Target, a Campylobacter type II secretion system protein: MNFNDILAGLGYTPNDALVDQAKRILSNADLDDAKISHILALNEKLKVFSGFVAMSNSEDVFKIKCESASKEDKDGFNDLVKEWASKYRFKVKKLDGKETYYVLGWE

Starting nanobody: QVQLVESGGGLVQAGGSLRLSCAASGRTFRIYTMAWFRQAPGKEREFVAAVTNDGSTEYADSVKGRFTISRDNAKNTVFLQMNSLKPEDTAVYYCAAELLNRGGLDDFSEAYWGQGTQVTVSS

The two are predicted to dock like this:
């Protein structure tokens, strides 16, 4: 899968720095084309709960974040991320006190 | 993870109606796209109808106007109301739950599936 297509699928306008960042993230989490496809599909499904997948500003990881203040959206968001990670065997870490997960890899 | 159990199948005369139900177990029913597929003897399984977690629906052309899919998230149940039944609707009907819709609403390649319920439409 083309890095420009991955970045565009996540809502970025690709450039060399973003491509380099994406390369590091894919390598760090050992993400192949099948895993990337599941991440992009998660990004689309998250929209119903005001969630999204993005590249972290502070670590070379993908993050999954919800920006809704609604308890209903937050609950649906968390349920979706947990079920997604379980079904497709992603390793995720929820950040304490935040509606944010880091994607660390897969099992 | 979700387990699916279909019910409501049976024998019905052409022009009649049936209502299929699919009970989902598990706490996360509302995050799935739910669908009905069917398989007639000697044929490949075919898409019938789907309803997303936000309520959008899609139907196969062969059932539009006759079948209605609906869901009740409080009861973890999806329904298929089948009206104006024809002998060619005879099939085993399967309930399916798809977490991600990567290939569109009719792509259930990674879905959880029920065991099916038989619908037989006699002339």
């Amino acid at each position: 899968m083309n890095f420009n297509d991955i970045l565009a699928g996540l809502g970025y306008t690709p450039n060399d720095a973003l491509v380099d960042q994406a390369k590091r993230i894919l390598s760090n989490a050992d993400l192949d084309d099948a895993k990337i496809s599941h991440i992009l599909a998660l990004n689309e499904k998250l929209k119903v709960f005001s969630g999204f997948v993005a590249m972290s500003n502070s670590e070379d990881v993908f993050k999954i974040k919800c920006e809704s203040a609604s308890k209903e959206d937050k609950d649906g968001f968390n349920d979706l991320v947990k079920e997604w990670a379980s079904k497709y065997r992603f390793k995720v870490k929820k950040l304490d006190g935040k509606e944010t997960y880091y994607v660390l890899g897969w099992e | 993870q979700v387990q699916l159990v279909e019910s409501g199948g049976g024998l019905v005369q052409a022009g009649g109606s049936l209502r299929l139900s699919c009970a989902a177990s598990g706490r996360t029913f509302r995050i799935y796209t739910m669908a009905w597929f069917r398989q007639a003897p000697g044929k490949e399984r075919e898409f019938v109808a789907a309803v997303t977690n936000d309520g959008s629906t899609e139907y196969a052309d062969s059932v539009k106007g006759r079948f209605t899919i609906s869901r009740d998230n409080a009861k973890n149940t999806v329904f298929l109301q089948m009206n104006s039944l024809k002998p060619e609707d005879t099939a085993v009907y399967y309930c399916a739950a798809e977490l991600l819709n990567r290939g569109g609403l009719d792509d259930f390649s990674e879905a959880y599936w029920g065991q099916g319920t038989q619908v037989t439409v006699s002339s």

Residues are numbered sequentially along each chain, not by an antibody scheme. Nothing here is measured: every structure and every effect on binding is a prediction.

The site is helical, spanning the target's S37 to F49 and D75 to Y88. The nanobody's CDR1 lies against the target's F49, D79, L80 and E83, while CDR3 reaches H38, A41, W84, K87 and Y88.

## T33->V/Y112->F

All told, the T33->V/Y112->F mutant is predicted to bind more weakly. Beforehand, the binder's T33 (CDR1) grazes the target's K45, and its Y112 (CDR3) rests against the target's K87. Each mutation removes a hydroxyl near a lysine, but the mutant has no reliable placement, and their effects cannot be separated.

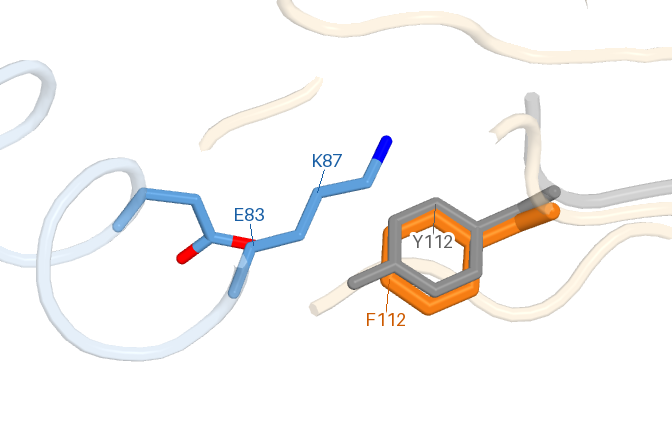
Y112->F beside the target's E83 and K87, with the old side chain gray, the new one orange and target residues blue. The close-ups each come from a single predicted structure, whose polar contacts are dashed; the text follows the consensus of the predictions, so the two can differ.

## N53->Y/R102->F

Mutant N53->Y/R102->F behaves as an improved binder in the model. In CDR2, N53 only brushes the target, whereas Y53 settles against the target's F49. In CDR3, F102 gives up arginine's hydrogen bond to the target's S37 but still covers H38 and A41. The binder's T28 also gains a hydrogen bond to the target's E83, and its E98 a salt bridge to K87. Aromatic rings plausibly suit both patches, though neither earns the credit alone. Both mutations are carried forward.

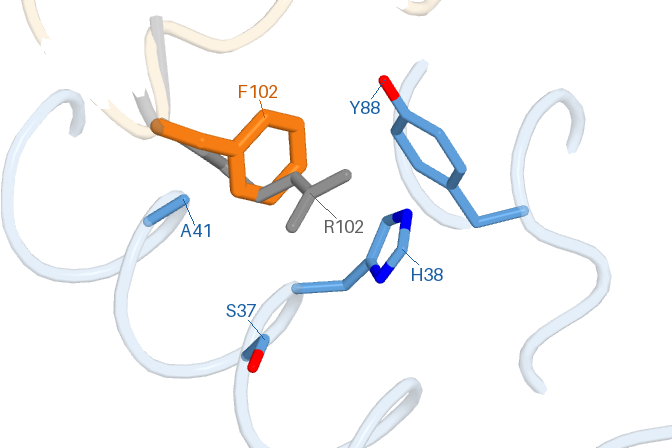
R102->F with the target's S37, H38, A41 and Y88.

## R30->V

With R30->V, predicted binding worsens. The binder's R30, in CDR1, forms a salt bridge with the target's D79. Valine, short and uncharged, makes no lasting contact, which probably explains the loss.

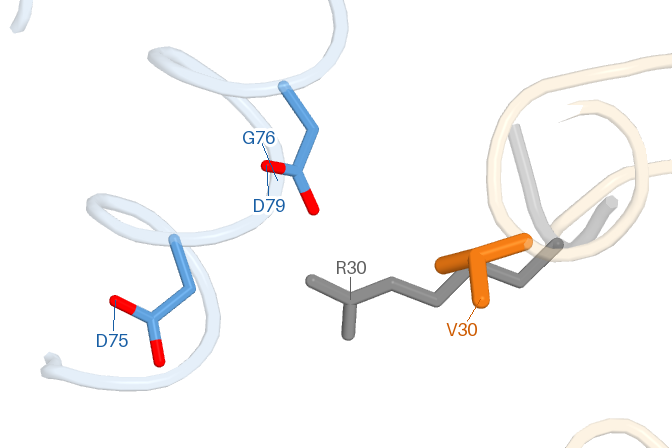
R30->V near the target's D75, G76 and D79.

## T28->R

Against the target, T28->R makes for an essentially unchanged binder in the prediction. This CDR1 position trades a hydrogen bond to the target's E83 for salt bridges to D79 and E83. However, the arginine also approaches the target's K82, and repulsion may cancel the gain. T28 stays.

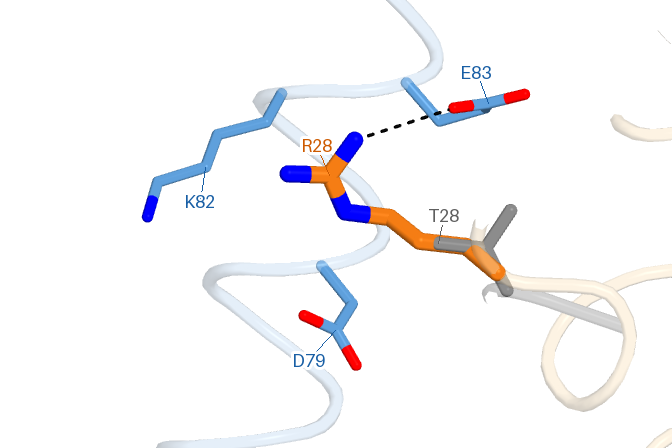
T28->R among the target's D79, K82 and E83.

## Y32->W/L99->I

Y32->W/L99->I is predicted to disfavor complex formation strongly. The binder's Y32 (CDR1) hydrogen-bonds to the target's E83. Its L99 (CDR3) nestles among the target's L80, E83, W84 and K87, with a backbone hydrogen bond to K45. The mutant finds no dependable binding mode. Tryptophan's bulk or isoleucine's different branching could be responsible.

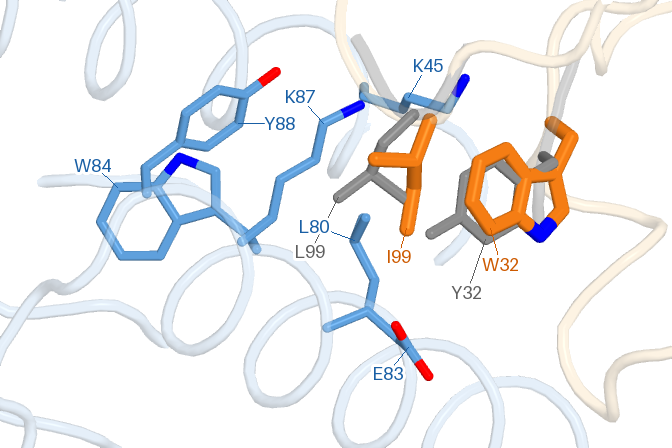
L99->I and Y32->W with the target's K45, L80, E83, W84, K87 and Y88.

## T33->E

Consider T33->E, which tends to leave predicted binding alone. Where threonine hardly reaches the target's K45, glutamate forms a salt bridge. Ordering a flexible side chain and stripping water from its charge may cost as much as the bridge earns. The mutation is not kept.

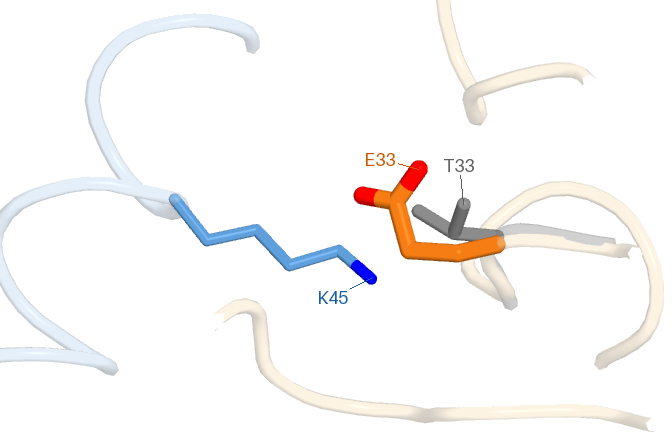
T33->E beside the target's K45.

## Y32->K

All told, the Y32->K mutant is expected to bind far more weakly. The binder's tyrosine both leans on and hydrogen-bonds to the target's E83. Lysine might seem a natural partner for that acid, yet the model cannot place the mutant with confidence. The ring's shape probably matters more than a complementary charge.

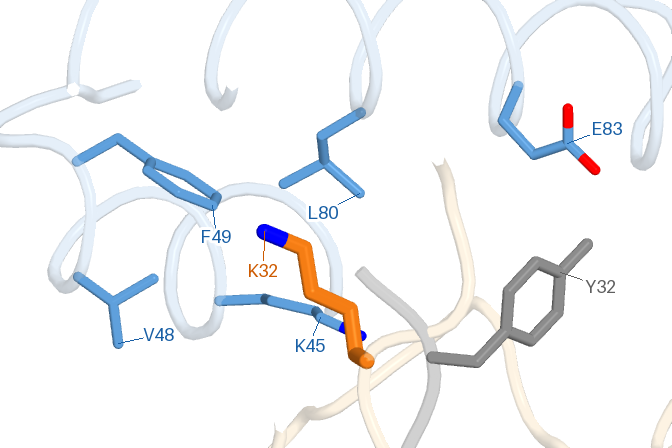
Y32->K, laid onto the earlier design's pose, with the target's K45, V48, F49, L80 and E83.

## Y53->D/L99->Y

Mutant Y53->D/L99->Y behaves as a severely compromised binder in the model, with no trustworthy placement. Aspartate replaces the binder ring that meets the target's F49, while tyrosine may be too large for leucine's space by the target's L80 and W84. Either could do the damage.

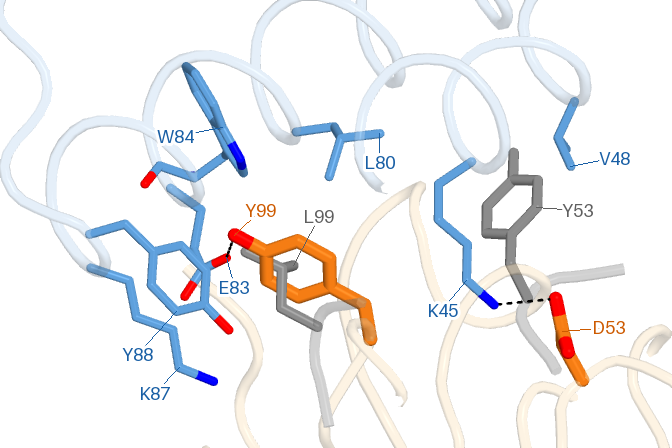
L99->Y and Y53->D with the target's K45, V48, L80, E83, W84, K87 and Y88.

## I31->V/L105->G

With I31->V/L105->G, predicted binding improves, and the binder shifts on the target. In CDR1, I31 lies against the target's D79, L80 and E83. V31 instead sits among K45, V48, F49 and L80, keeping the backbone hydrogen bond to K45. The binder's R27 gains a salt bridge to the target's D75, while its R30 and E98 lose their bridges and Y53 leaves the target's F49.

The smaller valine may seat better in this largely hydrophobic patch. Position 105, in CDR3, makes no persistent contact either way, but glycine could alter the loop, so the credit stays undivided. Both mutations join the best design so far.

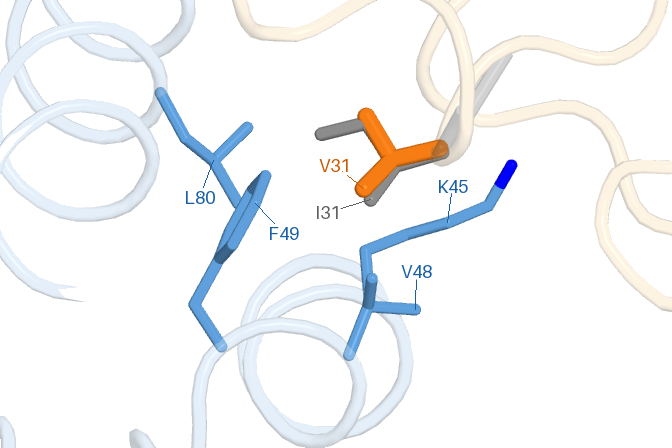
I31->V with the target's K45, V48, F49 and L80, the old binder laid onto the new pose.

## L100->G/A111->I

Against the target, L100->G/A111->I makes for a much worse binder in the prediction. In CDR3, L100 fills the space among the target's H38, A41, W84 and Y88, whereas glycine only skims K45 and Y88. Neighboring binder residues lose contacts too. A111 merely brushes the target's K87, and I111 holds no contact. The emptied space is the likelier cause, though it is not tested alone.

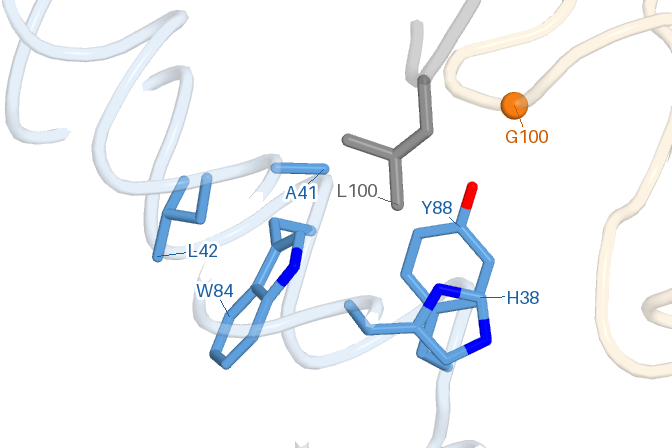
L100->G with the target's H38, A41, L42, W84 and Y88.

## V31->L

V31->L likely disfavors complex formation, and by a wide margin. The binder's valine fits among the target's K45, V48, F49 and L80, while the leucine mutant has no reliable placement. Since isoleucine is tolerated earlier, this position seems to need branching next to the backbone, which leucine lacks.

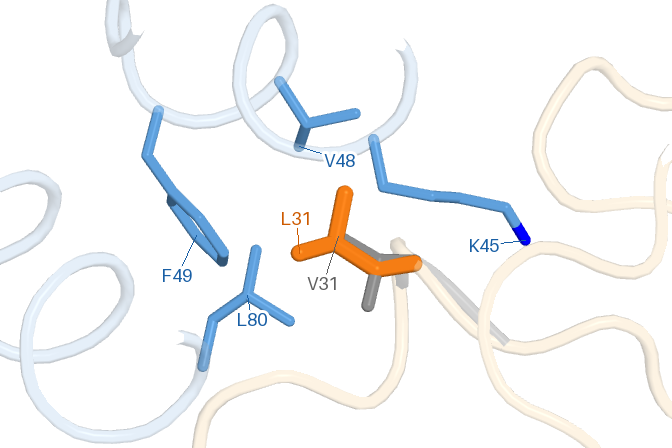
V31->L, laid onto the earlier design's pose, with the target's K45, V48, F49 and L80.

## L99->D

Consider L99->D, which tends to worsen predicted binding sharply. The binder's leucine rests against the target's L80 and W84, and with aspartate no convincing complex emerges. Burying a charge against these hydrophobic side chains is probably costly, even with lysines nearby.

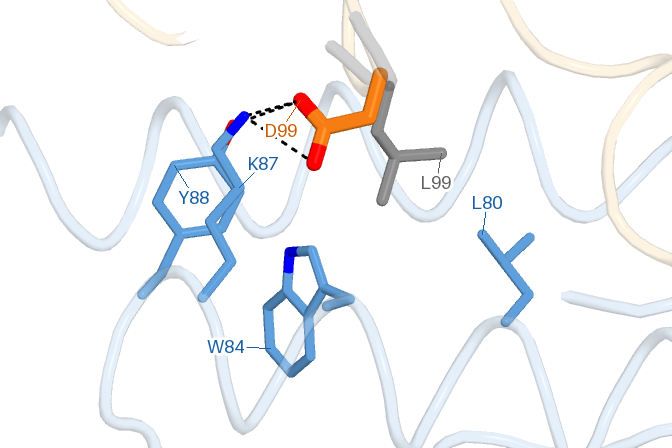
L99->D with the target's L80, W84, K87 and Y88.

## R27->K/L99->D

All told, the R27->K/L99->D mutant is predicted to bind far more weakly, again without a dependable placement. The binder's R27 forms salt bridges with the target's D75 and D79, and lysine preserves its charge. Because L99->D is so damaging alone, this says little about position 27.

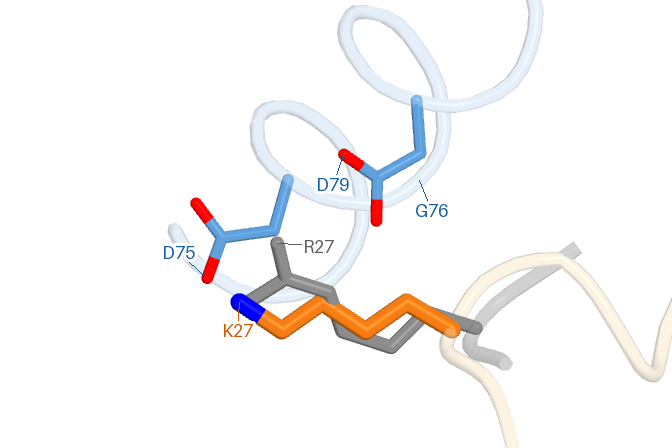
R27->K near the target's D75, G76 and D79.

## T33->D

Mutant T33->D behaves as an improved binder in the model and is carried forward. Aspartate turns a glancing contact with the target's K45 into a salt bridge. CDR3 adjusts as well: E98 regains its bridge to the target's K87, L100 adds a backbone hydrogen bond to Y88, and F102 moves from E44 and K45 toward S37.

Glutamate makes the same bridge to K45 without a gain. The shorter aspartate may be cheaper to hold in place, but the two are tried in different backgrounds, so length may not be the reason.

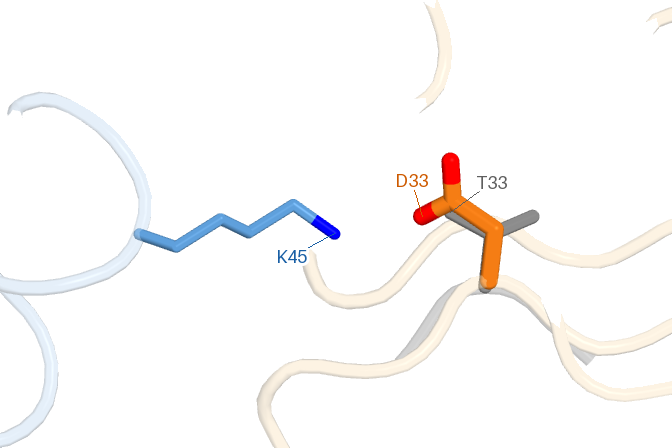
T33->D beside the target's K45.

## D33->T/L99->V

With D33->T/L99->V, predicted binding worsens greatly, and the mutant cannot be placed reliably. Threonine removes the salt bridge to the target's K45, but that only restores the previous best design. This points to valine, which is probably too short to fill leucine's place against the target's L80 and W84.

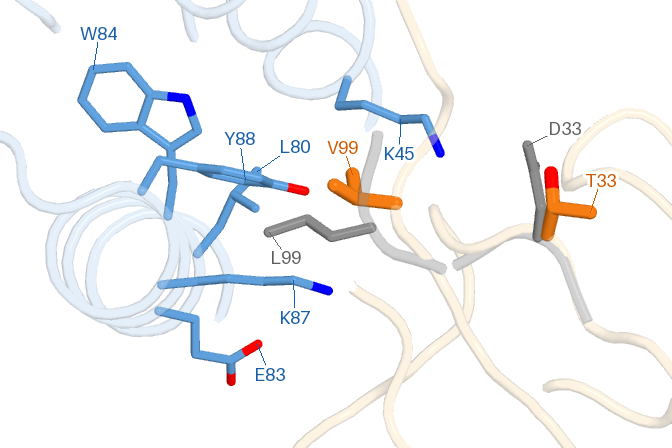
L99->V and D33->T, laid onto the earlier design's pose, with the target's K45, L80, E83, W84, K87 and Y88.

## Y53->S/A111->S

Against the target, Y53->S/A111->S makes for a worse binder in the prediction. The binder's Y53 by now lies across the target's K45 and V48, and serine offers only a hydrogen bond to K45. S111 grazes the target's K87, where alanine has no steady contact. The binder also loses L99's backbone bond to K45 and Y112's contact with K87. The missing ring is a plausible, unisolated cause.

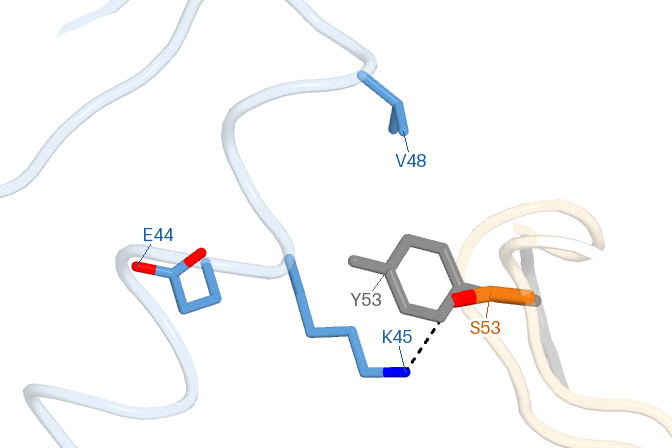
Y53->S with the target's E44, K45 and V48.

## What the target wants

The best design overall carries I31->V/T33->D/N53->Y/R102->F/L105->G. It is predicted to bind far better than the start, with a confidently modelled interface.

Final nanobody: QVQLVESGGGLVQAGGSLRLSCAASGRTFRVYDMAWFRQAPGKEREFVAAVTYDGSTEYADSVKGRFTISRDNAKNTVFLQMNSLKPEDTAVYYCAAELLNFGGGDDFSEAYWGQGTQVTVSS

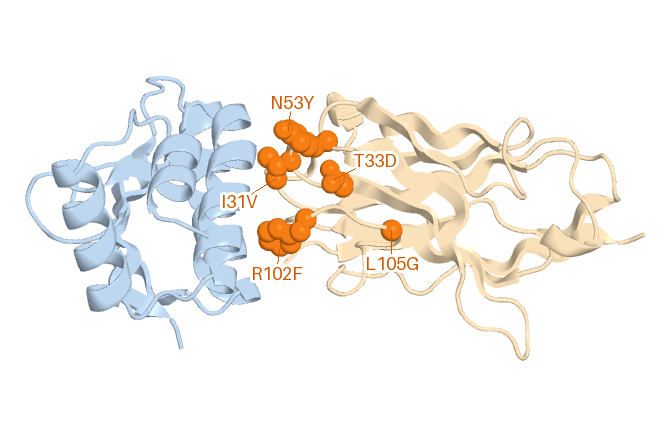
The whole final complex, with the target pale blue, the binder pale orange and side chains that differ from the start as orange spheres.

The predictions favor a closely fitted hydrophobic core: the binder's V31 against the target's V48, F49 and L80, L99 against L80 and W84, and L100 against H38, A41 and Y88. Aromatic rings at binder positions 53 and 102 appear to extend it, though these are only tested alongside other mutations.

Around that core, the predictions favor well-placed polar partners. The binder's D33 meets the target's K45, E98 meets K87, R27 meets D75 and D79, and T28 and Y32 hydrogen-bond to E83. Arginine is preferred to valine at binder position 30, where it ends up against the target's V48 and F49.

They disfavor leucine at binder position 31, lysine at 32 and, probably, emptying position 100. Every mutant that replaces L99 is predicted to fare far worse. An added salt bridge is no guarantee of a gain, particularly near a like charge such as the target's K82.